User: The target is ferredoxin from Eubacteriales.

Target sequence: MKMNRNEMEALYAFGCPNLKATVERLRMVAALAPDPVAKKLFYMFSVKLSAEGVERWYRCFYCKLRVLKNYKC

Starting nanobody, numbered sequentially: QVQLQESGGGLVQAGGSLRLSCAASGSISDIAYMGWYRQAPGKQRELVAVILVGSLIYADSVKGRFTISRDNAKNTVYLQMDSLRPEDTAVYYCNAVSRDLILEWYWGQGTQVTVSS

In silico complex, binder last:
Amino acid sequence: MKMNRNEMEALYAFGCPNLKATVERLRMVAALAPDPVAKKLFYMFSVKLSAEGVERWYRCFYCKLRVLKNYKC
Amino acid sequence: QVQLQESGGGLVQAGGSLRLSCAASGSISDIAYMGWYRQAPGKQRELVAVILVGSLIYADSVKGRFTISRDNAKNTVYLQMDSLRPEDTAVYYCNAVSRDLILEWYWGQGTQVTVSS
Repeated sequence: MKMNRNEMEALYAFGCPNLKATVERLRMVAALAPDPVAKKLFYMFSVKLSAEGVERWYRCFYCKLRVLKNYKC
Repeated sequence: QVQLQESGGGLVQAGGSLRLSCAASGSISDIAYMGWYRQAPGKQRELVAVILVGSLIYADSVKGRFTISRDNAKNTVYLQMDSLRPEDTAVYYCNAVSRDLILEWYWGQGTQVTVSS
């Protein structure tokens, strides 16, 4: 799976090490975003992260993205 | 509680430039999302630009003319507006949400930008 720059930034801003929690957070942000462009970005990214197999690499990828901080959801 | 304070608005001639600032203060230490919106008289509020870590989205009408940027140390977002046109006249609002309280979206009071012909 490839992520574009906007998706990487959204993951950095709103994500956490737990994949399910990250999907839920992105859907909450999409629901509350004040404009339809931001709503679509966050919602569609949450769908992309729900694809089969993402759980196998997500946590390691997220921890590398955040410079290995012990962040819990 | 987070407060957002916009500044930098005013009257400018067409073709001119302004730089808007939005400073966040209060109990939030990590702002995850900041954006600029604008509302002209008789129109709905519309997106201008949004920033997370770098640039995220610009409205088509401002691409190439406006630049959003962020100073994380100051929890401040900037909107550099160049080549201003009369149709850019509006009240500009800053908004933000923190990483810790993603269900709470904060809005500033707005700053007036007026571009004369």

Model: All structures and binding outcomes here are computed predictions, not measurements.

User: True or false: L52G+R99K makes the nanobody a weaker binder.

Model: True, it is predicted to become weaker. The binder loses a hydrophobic side chain in CDR2 and swaps one positive residue for another in CDR3. Neither design docks reliably, so contacts cannot explain the drop.

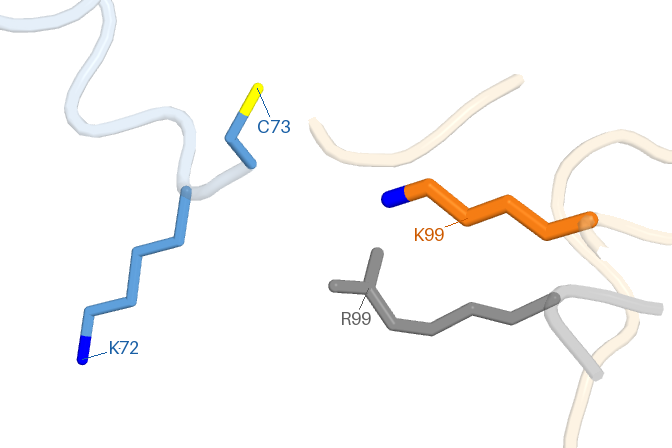
R99K near target K72 and C73, with the old binder overlaid on the new pose, the old side chain gray, the new one orange and target residues blue. The close-ups each come from a single predicted structure, whose polar contacts are dashed; a bond that most other predictions lack is treated as absent in the text.

User: Rate A32S+L52V+L56F as positive, negative or null for affinity.

Model: Negative, by prediction. CDR1 gains a hydroxyl, while in CDR2 one leucine shrinks and another becomes aromatic. The binder's placement is still uncertain, leaving the cause unknown.

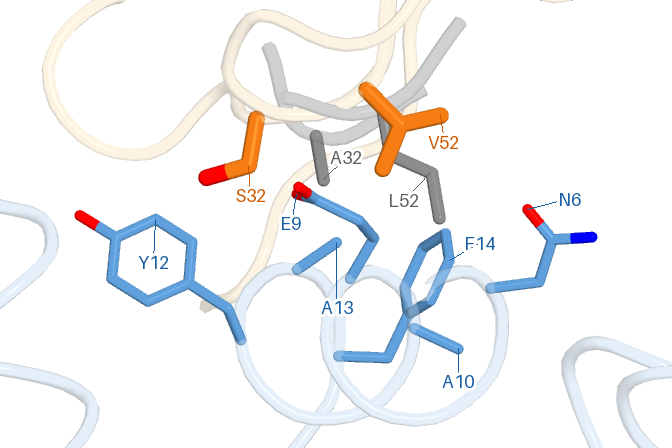
L52V and A32S with target N6, E9, A13 and F14.

User: Rate L52Y+I102W as a modification to binding.

Model: Harmful, the prediction suggests. Larger aromatic side chains in CDR2 and CDR3 yield no dependable interface to interpret. The starting design remains the running best.

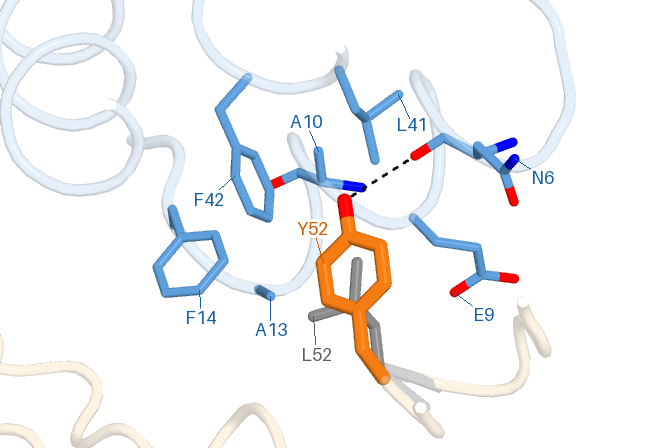
L52Y with target N6, E9, A10 and F42.

User: I only have budget for variants that improve binding. Does V53R+V97L qualify?

Model: It qualifies; predicted binding goes up. The binder now has a well-defined placement. In CDR2, R53 lies against target E9, Y12 and A13, forming a salt bridge with E9. In CDR3, L97 meets the target's hydrophobic F14 and V29. Both charge pairing and leucine's longer reach plausibly help, but this trial cannot separate them. Both mutations carry forward.

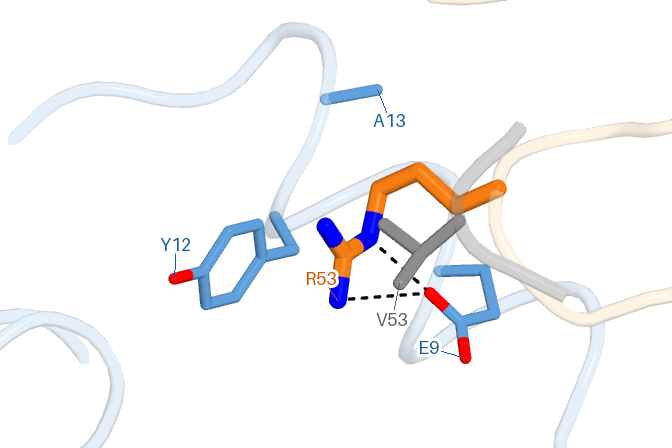
V53R with target E9, Y12 and A13.

User: Where does A32S+Y33R+S55D land relative to the running best?

Model: Far below it in predicted binding. In CDR1, A32 and Y33 normally touch target A13 and F42, respectively, while S55 in CDR2 hydrogen-bonds to target N6 and touches E9. The variant has no reliable docking. Polar groups against hydrophobic residues could be responsible, as could an aspartate beside a glutamate.

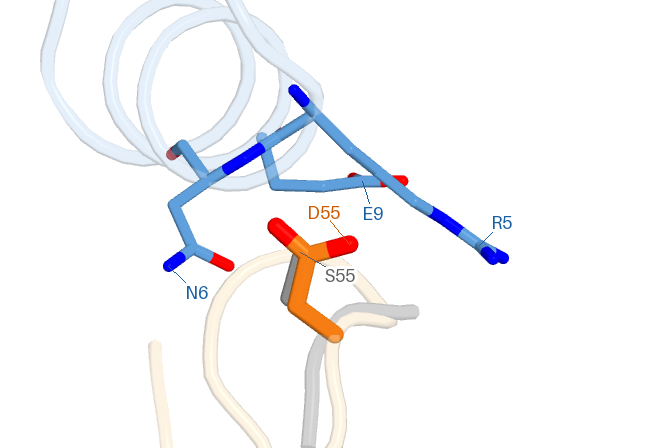
S55D near target R5, N6 and E9, with the variant overlaid on the earlier pose.

User: Does R53Y reduce affinity for the target?

Model: Yes, it reduces predicted affinity. Tyrosine cannot reproduce the arginine's salt bridge to target E9, and the placement becomes uncertain. The lost charge may matter, or a rigid ring may fit poorly against this helix.

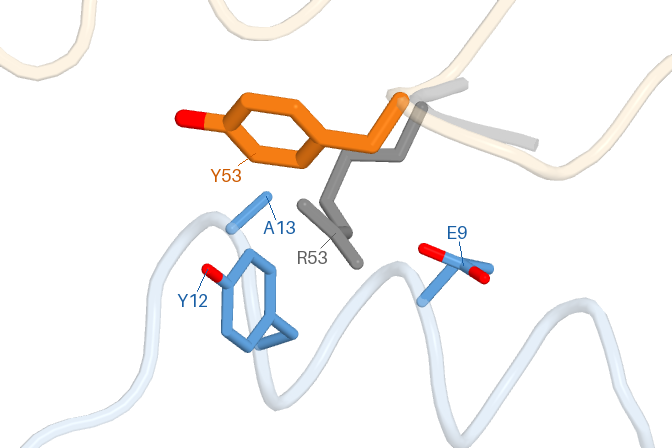
R53Y with target E9, Y12 and A13.

User: True or false: Y33W+S98T weakens binding.

Model: False, predicted binding becomes much stronger. Where binder Y33 touches only target F42, W33 reaches A38 too. Position 98 in CDR3 just grazes target F14 either way. Elsewhere, binder L103 gains target F14, while binder A32 and L52 lose target A13 and F42, respectively. Tryptophan's broader hydrophobic face is a plausible cause, though it is not tested alone. This becomes the running best.

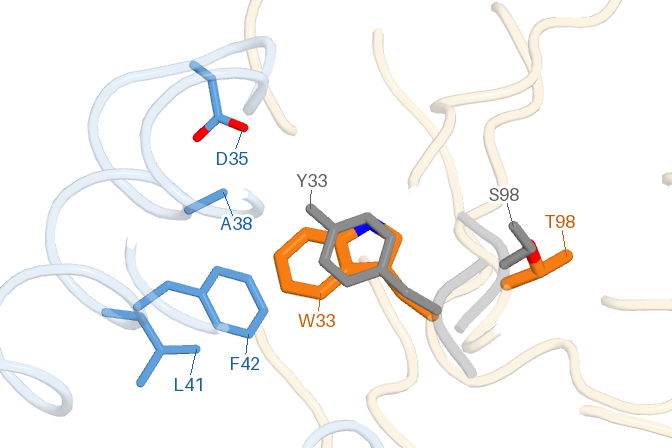
Y33W and S98T with target D35, A38, L41 and F42.

User: Is A32D+R53K+L97A positive, negative or null for affinity?

Model: Strongly negative, as modelled. Binder A32 and L97 both rest on target F14 in the running best, so these mutations would put a charge beside that ring and strip hydrophobic cover from it. Lysine keeps the charge facing target E9, with less reach. The variant docks too uncertainly to tell which matters.

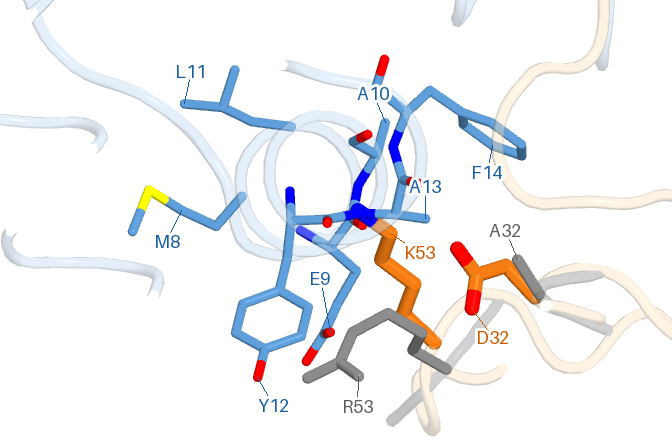
R53K and A32D near target E9, Y12, A13 and F14, with the variant overlaid on the earlier pose.

User: How does D30S+W105F rate as a modification?

Model: Very harmful to predicted binding. Position 30 in CDR1 has no lasting target contact before or after. In CDR3, F105 still lies against target L32, A33 and P34, but lacks the ring NH with which tryptophan hydrogen-bonds to the L32 backbone. That loss or the smaller ring may hurt, although an indirect effect of D30S remains possible.

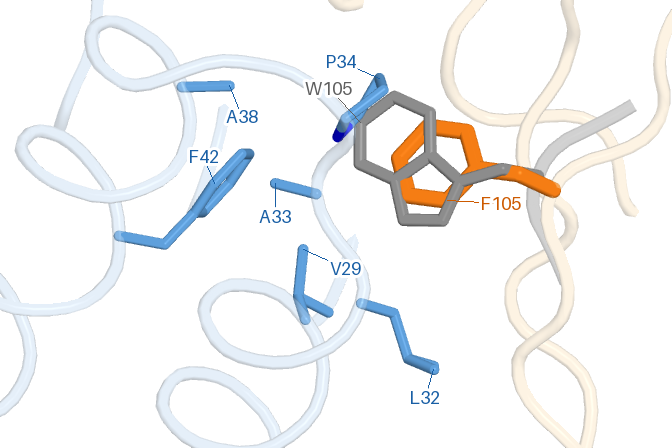
W105F with target L32, A33 and P34.

User: Does R99I+L101F+L103I qualify for my improvements-only budget?

Model: It doesn't; predicted binding goes down. All three sit in CDR3. I99 touches target A13 and F14 but gives up the arginine's hydrogen bonds with A13 and R25. F101 loses a faint contact with target R25. Whereas L103 covers target F14, R25, M28 and V29, I103 reaches only V29. The more hydrophobic loop seems to fit less closely.

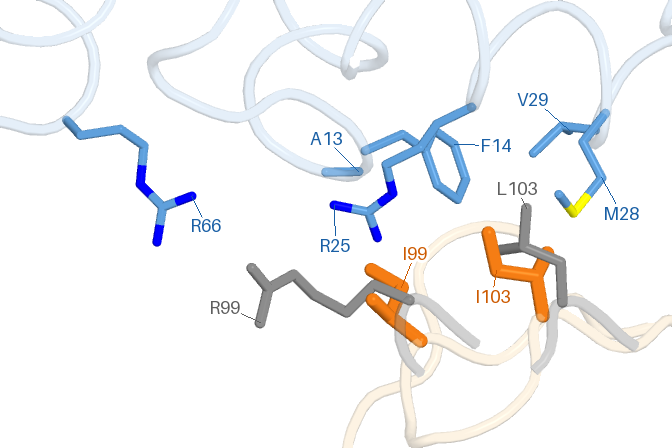
R99I and L103I with target A13, F14, R25 and V29.

User: Where does R53N+D100A land against the running best?

Model: Below it, by prediction. Binder N53 touches target E9 and hydrogen-bonds to its backbone, but the salt bridge and the contacts with Y12 and A13 disappear. In CDR3, A100 keeps the backbone hydrogen bond to target R25. The visible losses are at 53, yet removing the aspartate's charge could also contribute.

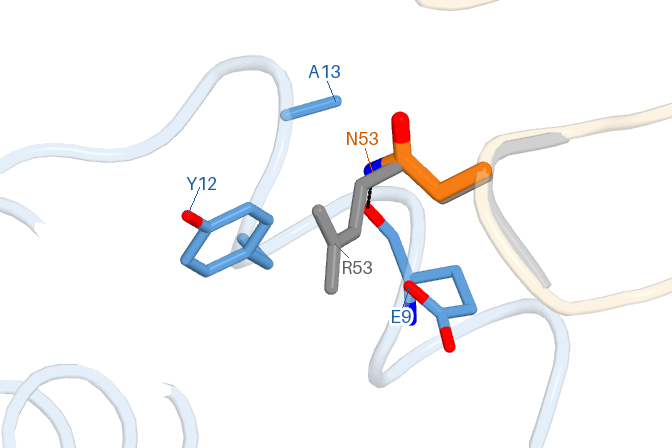
R53N with target E9, Y12 and A13.

User: Does L52F+I57S+R99G reduce affinity?

Model: Yes, predicted affinity falls sharply. In the running best, CDR2's L52 sits against target N6, E9 and A10, with binder I57 also on N6, and binder R99 engages target A13, F14 and R25. The variant cannot be placed reliably. Crowding at 52, lost packing at 57 and a floppier CDR3 are all candidates.

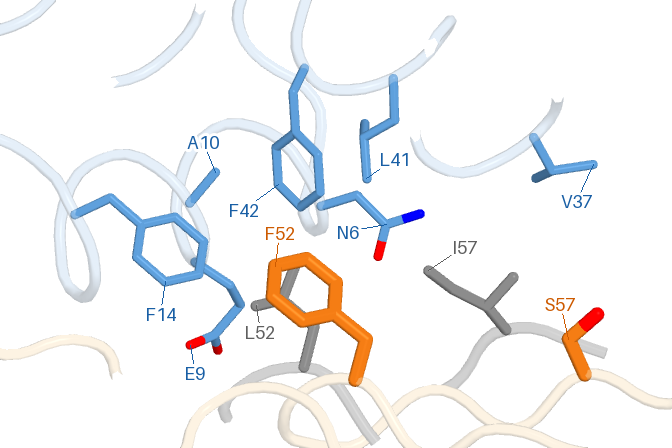
L52F and I57S with target N6, E9, A10 and F42.

User: True or false: R53G+L103P makes a weaker binder.

Model: False; predicted binding barely shifts. Binder G53 loses the salt bridge and only brushes target E9, while P103 keeps target R25 and V29 but loses F14 and M28. Other binder residues may compensate: the G54 backbone hydrogen-bonds to target E9, L97 gains target F42, and W105 gains target V29 while losing its hydrogen bond to L32. Neither that bond nor the salt bridge therefore appears indispensable. The running best stays unchanged.

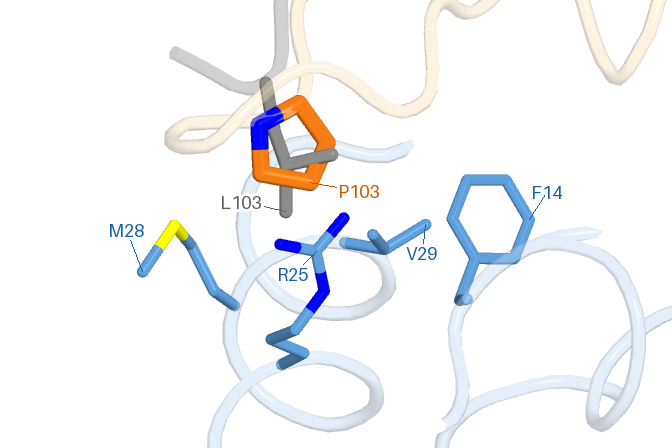
L103P with target F14, R25, M28 and V29.

User: Rate S55R+R99Y as positive, negative or null.

Model: Strongly negative for computed affinity. Binder S55 normally hydrogen-bonds to target N6 beside R5, where an arginine could meet repulsion. Tyrosine at binder 99 may fit poorly where arginine meets target A13 and F14. Both ideas are tentative, since the variant has no trustworthy placement.

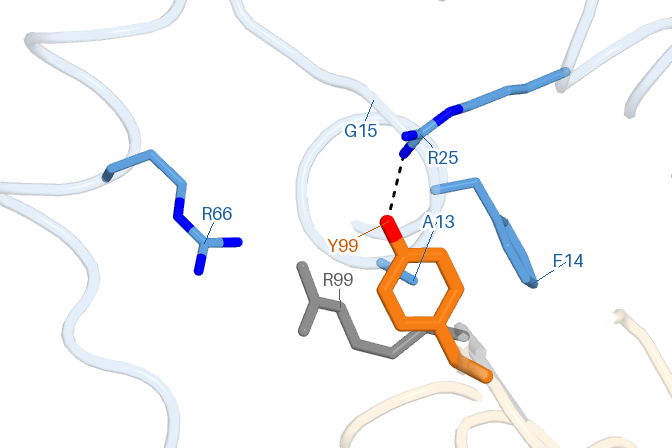
R99Y with target A13, F14, R25 and R66.

User: Rate R99S as a modification to binding.

Model: Beneficial, according to the prediction. Binder S99 keeps contact with target F14, though the hydrogen bonds with A13 and R25 drop away here. It also removes a positive charge close to target R66, and that relief may outweigh the lost bonds. Isoleucine, glycine and tyrosine remove the charge too, but their accompanying mutations could mask any benefit. R99S carries forward.

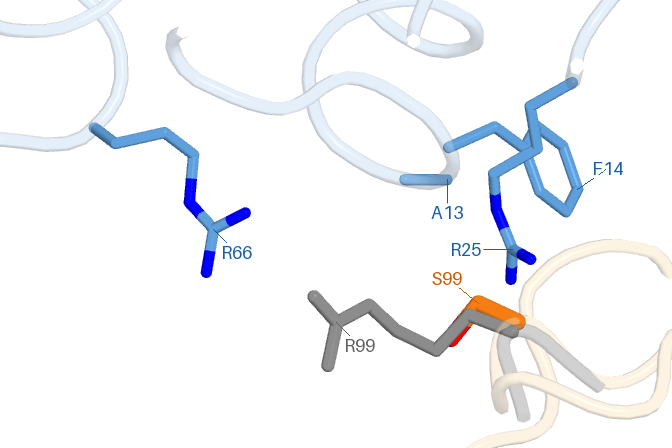
R99S with target A13, F14, R25 and R66.

User: Does R53H+S55R earn a place in my budget?

Model: It doesn't; predicted binding drops steeply. Binder H53 retains only target Y12, losing A13 and the E9 salt bridge. Binder R55 still hydrogen-bonds to target N6 but brings positive charge close to R5. Poorer charge matching is a reasonable explanation, and new contacts from binder W105 to target V29 and F42 do not make up the loss.

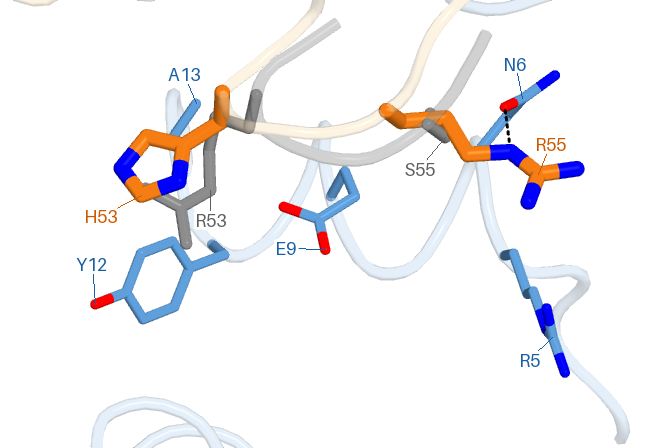
R53H and S55R with target R5, N6, E9 and Y12.

User: Where does A32V+L101A+L103P land relative to the running best?

Model: Above it in predicted binding, so all three carry forward. Binder V32 touches target A13 as well as F14. A101 forms a backbone hydrogen bond to target R25, which the leucine only grazes. P103 keeps target F14 and V29 but gives up R25 and M28.

Elsewhere, binder L97 gains target F42 and binder W105 gains V29 and F42, while binder L52 and S55 lose packing against target A10 and N6, respectively. CDR3 may settle better over the hydrophobic surface, but no single mutation can take the credit.

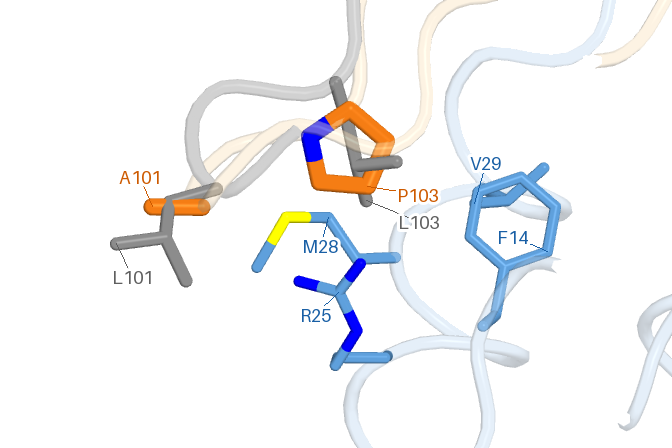
L103P and L101A with target F14, R25, M28 and V29.

User: Which design is best overall?

Model: The one carrying A32V+Y33W+V53R+V97L+S98T+R99S+L101A+L103P. It is predicted to bind far better than the start, with a confidently modelled interface.

Final sequence: QVQLQESGGGLVQAGGSLRLSCAASGSISDIVWMGWYRQAPGKQRELVAVILRGSLIYADSVKGRFTISRDNAKNTVYLQMDSLRPEDTAVYYCNALTSDAIPEWYWGQGTQVTVSS

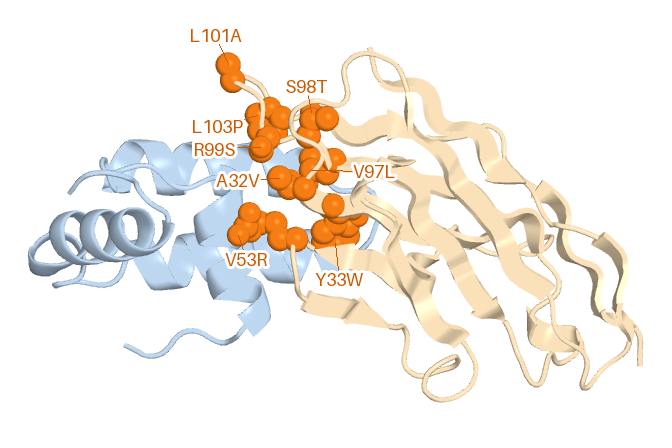
The final complex, with the target pale blue, the binder pale orange and side chains that differ from the start as orange spheres.

User: What does this target want from a binder?

Model: The predictions favor hydrophobic cover over target A13, F14, V29, A38 and F42, supplied by binder V32, W33, L97 and P103. Binder W105 extends it with a large aromatic ring across target L32 to P34. Framework residues Y37, L47 and W107 flank this patch around target P34, D35 and V37, with binder Y37 hydrogen-bonding to D35.

Along the target helix from R5 to A13, they favor aliphatic side chains at binder 52 and 57, a small hydrogen-bonding serine at 55, and arginine at 53 opposite target E9, although glycine there is tolerated alongside L103P. Near target R25, they favor small residues at binder 99 and 101, with the backbone of 99 to 101 supplying hydrogen bonds in the final design.

They disfavor tyrosine at binder 53 and arginine at 99, near target R66. Less certainly, because these mutations come in combinations, they also disfavor charge at binder 55, polar residues at 32, replacing L52, and shrinking L97 or W105.